# A minibinder against the phage gp6-like head-tail connector protein

The target was the phage gp6-like head-tail connector protein: MEFATLDEVKHHLRYDDNDHDKILKIYLQTATLLVKNYITDEITNEMLPVLKTATLLMTGYFDDNRNSENGAEFGNFLPAPVRQILSPYRTPTI

The starting design was an 84-residue minibinder: SNVTRENLLALILYFIDQLGRKLGISDADKIIDRLEEEGSIDKALEVLESFVKMMPSAQPMVDLVKRQKAKLEAQEAAEAAANN

Structure prediction before any mutation:
């Protein structure tokens, strides 16, 4: 299940051509996996708007990092703002 | 299921692209195109591991991919068992 469409990613990142569709699709699928892996709760319809927002933010971080030589921490694949909006959907340790 | 083959391949290709840029590997795009056409998780992971050898601080990328690959394999095994 994907939480956003390629067209939504392109709109979010302000792409108006098809020249980058391949890499943007890679970003979208990667973001989807990382978001799915971070949440522990079962996905409900109520969560979908937040999951879409997290996914789109992730694609923005990926796109910005293409041009940055410093900034990516290899052990920290979800930026703190993304972790914060997803935190309600993680079950505390029991 | 939390992991699909397409998502896992995309994760690996994303990491190869990111490291290729940091390492200055000019043909990384061609490597990514070839790996995407082949669709082999194992070949893509081999390439990622070779890049990480050149930048060992990126080892967490390989560790994450291996965890997701193990999760995918467990999901596929469980599905196969349920269909018997």
């Amino acid at each position: 299940m994907e939480f956003a469409t390629l067209d939504e990613v392109k709109h979010h990142l302000r792409y108006d051509d098809n020249d980058h569709d391949k890499i943007l699709k890679i970003y979208l699928q990667t973001a989807t996996l990382l978001v799915k892996n971070y949440i522990t709760d079962e996905i409900t319809n109520e969560m979908l708007p937040v999951l879409k927002t997290a996914t789109l933010l992730m694609t923005g971080y990926f796109d910005d990092n293409r041009n940055s030589e410093n900034g990516a921490e290899f052990g920290n694949f979800l930026p703190a703002p993304v972790r914060q909006i997803l935190s309600p959907y993680r079950t505390p340790t029991i | 299921s939390n992991v699909t083959r397409e998502n896992l391949l995309a994760l690996i290709l994303y990491f190869i692209d990111q490291l290729g840029r940091k390492l200055g590997i000019s043909d990384a795009d061609k490597i990514i195109d070839r790996l995407e056409e082949e669709g082999s998780i194992d070949k893509a992971l081999e390439v990622l591991e070779s890049f990480v050898k050149m930048m060992p601080s990126a080892q967490p990328m390989v560790d994450l991919v291996k965890r997701q690959k193990a999760k995918l394999e467990a999901q596929e095994a469980a599905e196969a068992a349920a269909n018997n």

The site centred on a target helix bearing Ile26, Thr30, Leu33 and Lys36, with Phe74 and Phe77 on a nearby loop. The binder's helix 1 lay along that helix, helix 2 paired with target Lys22, and helix 4 reached target Asn37 and the loop.

Every structure and outcome here came from computation, with nothing measured at the bench. Each step edited the running best, the leading binder so far, which only a predicted improvement could replace.

## Helix 1 and the contacts beside it

We began with L19F/A58L. Binder Leu19, in helix 1, had no lasting contact, while loop residue Ala58 rested against target Phe74. Scoring the pair suggested much poorer binding. The variant could not be placed reliably on the target, so contacts offered no explanation.

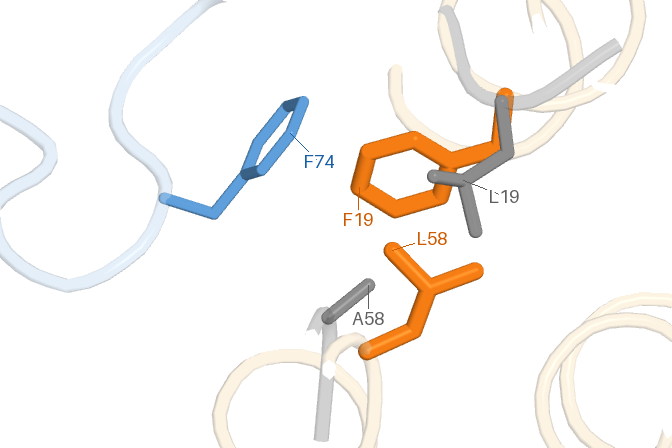
A58L and L19F with target Phe74; old side chains are gray, new ones orange and target residues blue. In every panel, a dashed line is a polar contact in that particular model; only those that persist from model to model count as bonds in the text.

Next came N7E/A10S/L64F. In helix 1, Asn7 touched target Leu33, and Ala10 met target Gln29 and Thr30; in helix 4, Leu64 touched target Phe77. This binder was predicted to bind more avidly, and all three edits were carried forward. Glu7 added a salt bridge to target Lys36, Ser10 reached target Ile26, and Phe64 spread across target Leu33, Leu34, Asn37 and Phe77. Charge pairing and broader packing may both have helped.

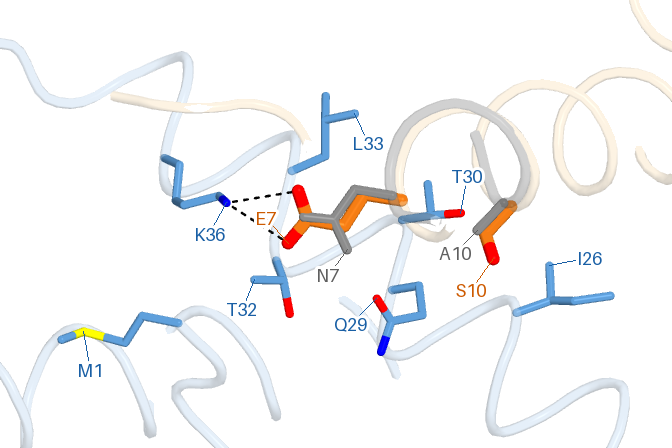
N7E and A10S with target Ile26, Gln29, Thr30, Leu33 and Lys36.

The E7A/K22A/K71E variant changed the new glutamate, binder Lys22, which grazed the target loop, and helix 4's Lys71, which hydrogen-bonded to target Asn37. It was modelled as much the weaker binder. The salt bridge and that hydrogen bond vanished, and the binder's N-terminus let go of target Lys36. Any of these losses could have mattered.

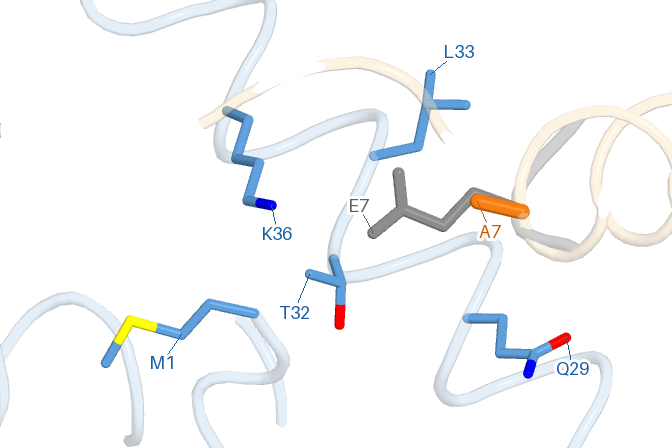
E7A with target Leu33 and Lys36.

E6A/E7V/L11I altered Glu6, beside target Gln29; Glu7, paired with target Lys36; and Leu11, against target Thr30 and Leu33. The prediction was a large regression from the running best. No dependable complex emerged, leaving the cause open, although β-branched valine and isoleucine can sit poorly in helices.

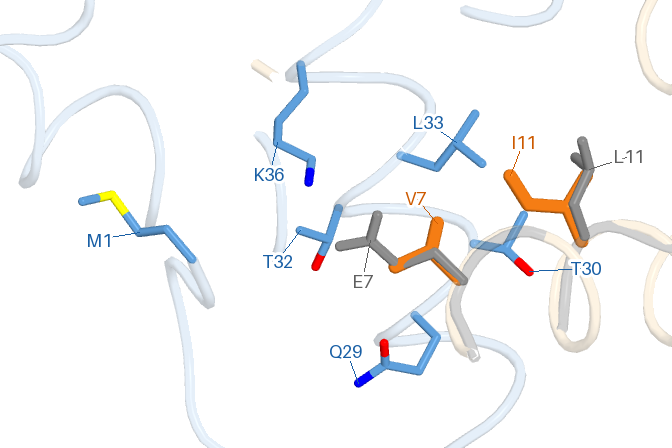
E7V and L11I laid onto the earlier design's pose, with target Thr30, Leu33 and Lys36.

E7D/L13S shortened both Glu7, at target Leu33 and Lys36, and Leu13, at target Ile26. Against the running best, it lost heavily on predicted binding. Asp7 kept the salt bridge but left target Leu33, while Ser13 still touched target Ile26. Charge alone seemed insufficient, perhaps because both edits removed nonpolar surface.

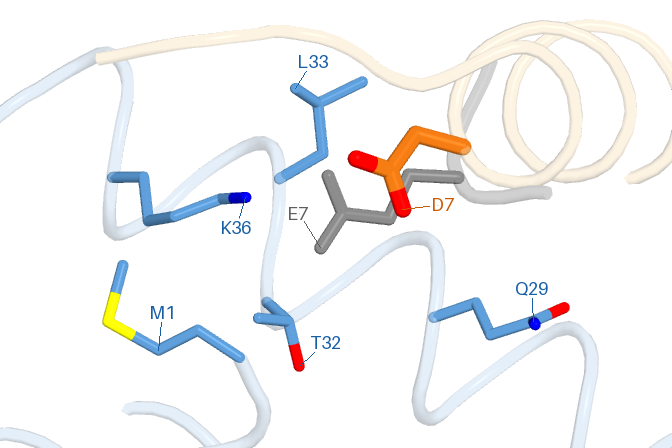
E7D with target Leu33 and Lys36.

## Along the target helix, from Tyr27 to Lys36

In E6Q/Y14F/S57D, helix 1's Tyr14 had lain against target Tyr27, Thr30 and Phe62, and Glu6 against target Gln29; loop residue Ser57 had no regular partner. Scoring suggested essentially unchanged binding. Gln6 and Phe14 kept those neighbours, and Asp57 reached target Phe74. The tyrosine hydroxyl appeared dispensable.

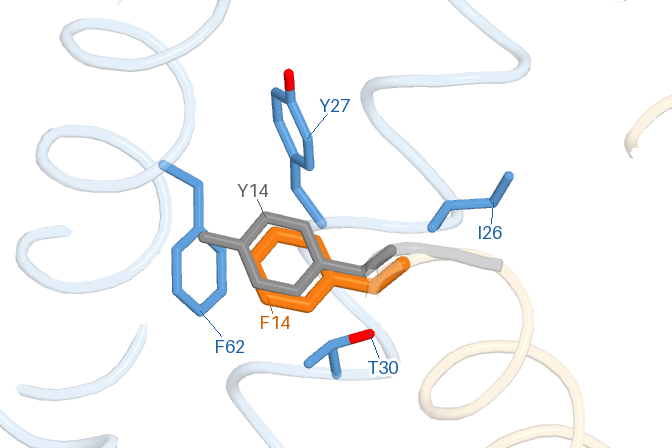
Y14F with target Tyr27, Thr30 and Phe62.

N2S/Y14L/Q68M changed the same tyrosine, plus Asn2, whose backbone bonded to target Lys36, and helix 4's Gln68, at target Leu33 and Asn37. This binder was expected to bind about as avidly as the running best. Leu14 preserved the ring's contacts and Ser2 the backbone bond, but binder positions 68 and 71 lost their hydrogen bonds to target Asn37. New packing elsewhere may have compensated.

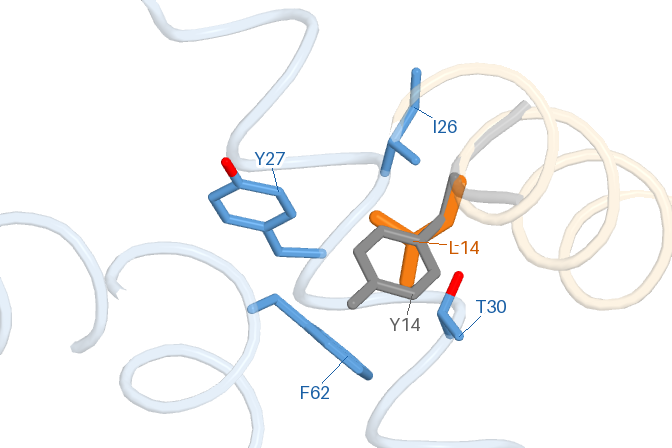
Y14L with target Tyr27, Thr30 and Phe62.

The E7V/L13F variant replaced the partners of target Lys36 and Ile26, respectively. It was predicted to be far the weaker binder. Val7 still touched target Leu33, and Phe13 target Ile26, but target Lys36 lost both its salt bridge and the binder's N-terminus. Nonpolar contact apparently could not replace that network, though phenylalanine's bulk may also have hurt.

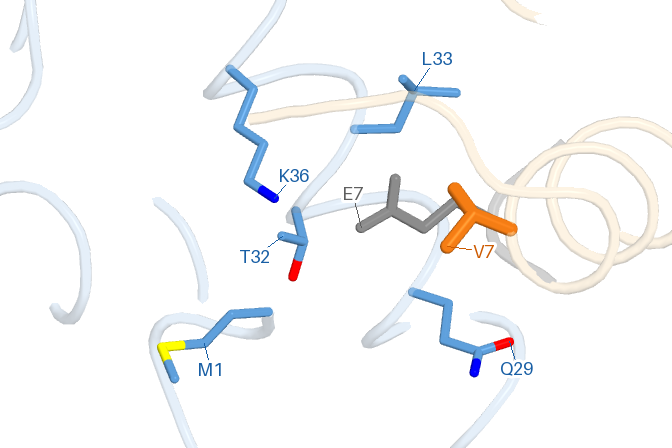
E7V with target Leu33 and Lys36.

E6Y/D17E enlarged two helix 1 residues: Glu6, against target Gln29, and Asp17, just brushing target Tyr27. Computed binding showed no real change. Tyr6 stayed on target Gln29, while Glu17 reached target Ile23 and hydrogen-bonded to target Tyr27. The cost of shedding water may have offset that bond.

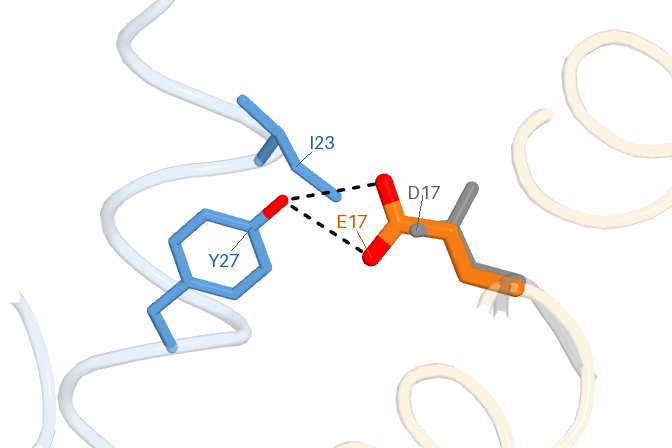
D17E with target Ile23 and Tyr27.

## Both ends of helix 1 and the target loop

L8M/K22L involved two glancing contacts, binder Leu8 near target Leu33 and binder Lys22 near target Ser68, Glu69 and Asn70. Against the running best, it roughly tied on predicted binding. Met8 stayed marginal, while Leu22 settled against target Glu69 and Phe74, perhaps too exposed to add much.

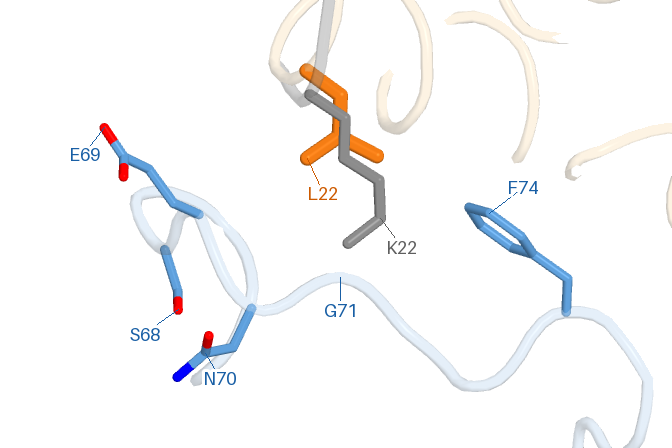
Binder K22L with target Ser68, Glu69, Asn70 and Phe74.

E7N/R21Y changed Glu7, the partner of target Lys36, and Arg21, which lay against target Asn65. Scoring suggested poorer binding. Tyr21 met target Arg66 and Asn67, and Asn7 touched target Gln29 and Leu33. The missing salt bridge and N-terminal hydrogen bonds to target Lys36 were a plausible cause.

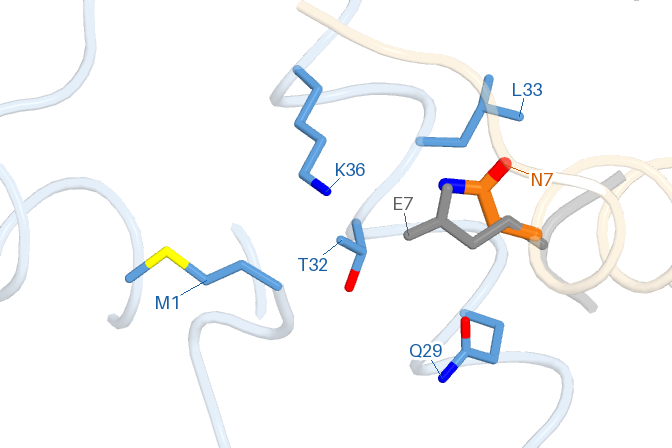
E7N with target Gln29, Leu33 and Lys36.

N2E/S10L/R21S altered Asn2 at target Lys36, Arg21 at target Asn65, and Ser10 among target Ile26, Gln29 and Thr30. This binder was expected to bind far less avidly. Glu2 kept its backbone bond and Ser21 bonded to target Arg66, but Leu10 lost the backbone hydrogen bond to target Thr30. Leucine may have been too large where the helices approached closely.

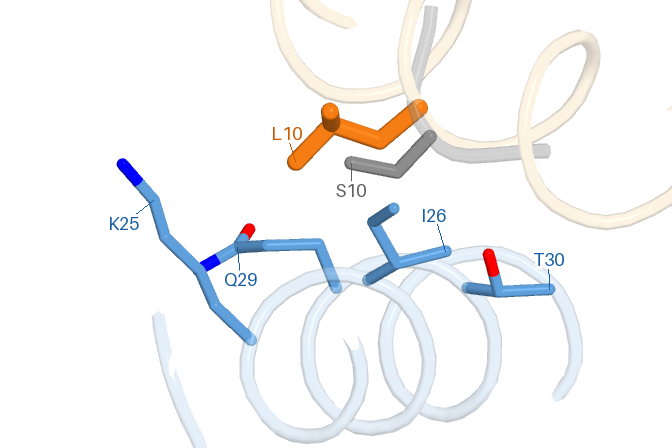
S10L with target Ile26, Gln29 and Thr30.

The Y14F/Q18N/R21H variant changed Tyr14, at target Tyr27, Thr30 and Phe62; Gln18, without a consistent partner; and Arg21, at target Asn65. Its modelled binding was neither clearly stronger nor weaker. Phe14 held its contacts, Asn18 grazed target Arg66, and His21 hydrogen-bonded to target Asn67. New salt bridges to target Arg66 also appeared, so this rim seemed adaptable but offered little gain.

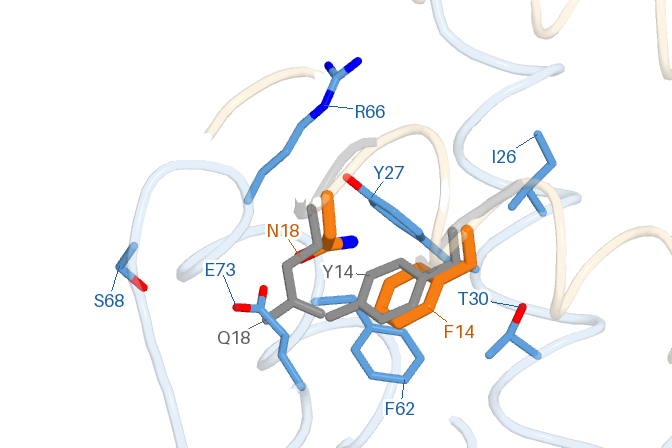
Y14F and Q18N with target Tyr27, Thr30, Phe62 and Arg66.

## The surface around target Thr30, Leu33 and Phe77

E7N/F64L restored two starting residues, replacing Glu7 at target Lys36 and Phe64 at target Leu33, Leu34, Asn37 and Phe77. The prediction was a regression from the running best. The salt bridge disappeared, and Leu64 reached only target Phe77. This suggested that Glu7, Phe64 or both contributed something Ser10 alone could not.

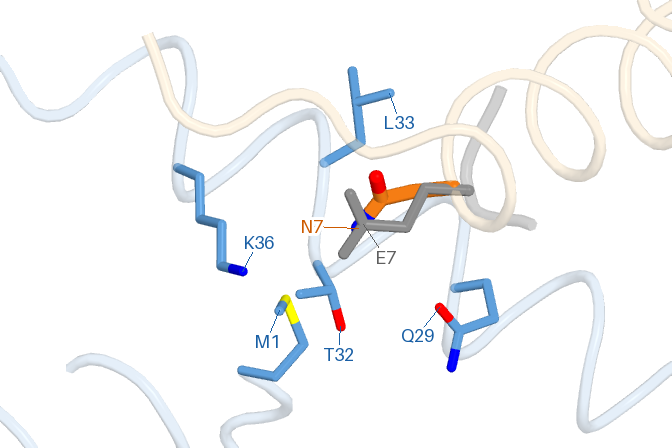
E7N with target Gln29, Leu33 and Lys36.

S10T/F15L added a methyl group to Ser10, beside target Ile26, Gln29 and Thr30, and removed the ring that Phe15 laid against target Phe77. Against the running best, it lost badly on predicted binding. Thr10 hydrogen-bonded to target Gln29 and Leu15 still met target Phe77, but both backbone bonds to target Thr30 disappeared. Crowding, lost aromatic packing or both could have been responsible.

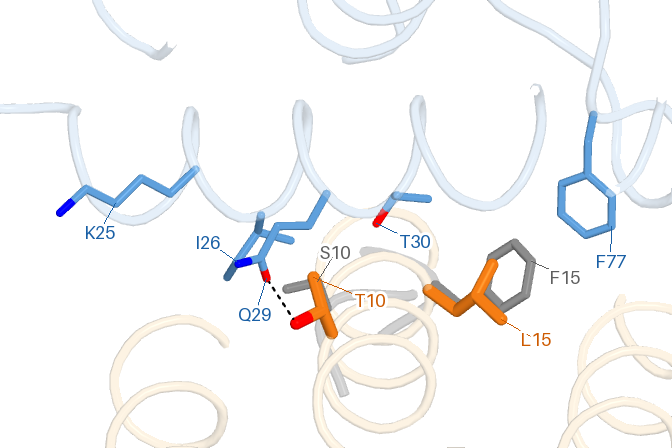
S10T and F15L with target Ile26, Gln29, Thr30 and Phe77.

V3L/E6L changed Val3, in the N-terminal loop just within reach of target Leu33, and Glu6, against target Gln29. Scoring suggested much the same binding. Leu3 now rested on target Leu33, and Leu6 remained on target Gln29. Binder position 6 again looked tolerant of varied chemistry.

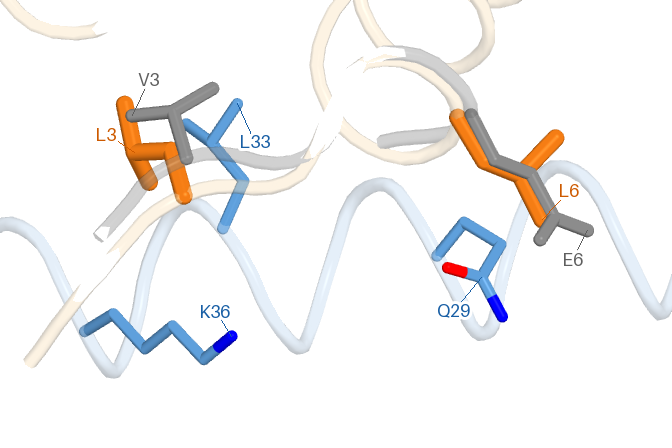
V3L and E6L with target Gln29, Leu33 and Lys36.

Y14L/R21K replaced Tyr14, against target Tyr27, Thr30 and Phe62, and Arg21, against target Asn65. This binder was predicted to bind more avidly and became the running best. Leu14 kept those partners, while Lys21 only skimmed target Asn65. Binder Leu11 gained packing against target Thr30, Phe64 reached target Gly75, and binder Lys22 formed a salt bridge with target Glu69. The binder may have settled more snugly, but Y14L had tied in other company, so neither edit earned sole credit.

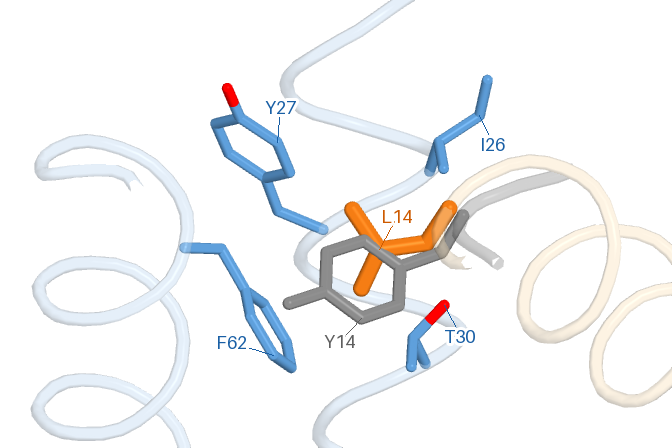
Y14L with target Tyr27, Thr30 and Phe62.

The L11I/F15P variant was built from that design, where Leu11 met target Thr30 and Leu33, and Phe15 met target Phe77. It was computed to be a far weaker binder. Ile11 kept its packing but lost its backbone hydrogen bond, and Pro15 made no lasting contact. Proline probably disturbed helix 1, though isoleucine's branching may have contributed.

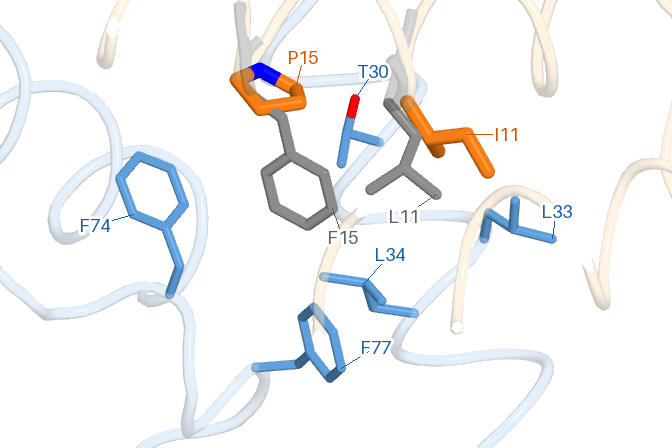
L11I and F15P with target Thr30, Leu33 and Phe77.

## What this surface wanted from a binder

The overall best carried N7E/A10S/Y14L/R21K/L64F and was predicted to bind far better than the start: SNVTREELLSLILLFIDQLGKKLGISDADKIIDRLEEEGSIDKALEVLESFVKMMPSAQPMVDFVKRQKAKLEAQEAAEAAANN

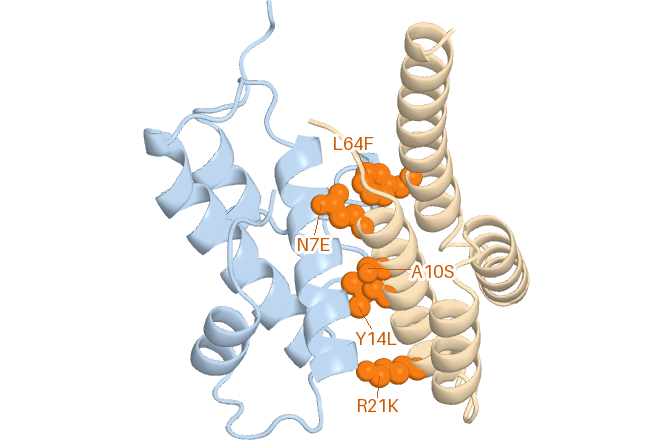
The final complex, with the target pale blue, the binder pale orange and side chains that differ from the start as orange spheres.

The predictions favored an interface carried by helices 1 and 4. In helix 1, they preferred glutamate at position 7, long enough to touch target Leu33 while pairing with target Lys36, and a small residue at 10, close to target Thr30. Binder Leu11, Leu13 and Phe15 supplied nonpolar packing, and position 14 accepted leucine or an aromatic ring. In helix 4, the best design spread Phe64 between target Leu33 and Phe77, with Gln68 and Lys71 bonding to target Asn37.

The edits to avoid, though each was tried only alongside others, were replacing binder Glu7, enlarging Ser10, putting isoleucine at 11, and exchanging Leu13 or Phe15. Extra contacts from binder positions 3, 17 and 57 came with no clear predicted gain, so preserving the close fit of helix 1 appeared to matter more than extending the rim.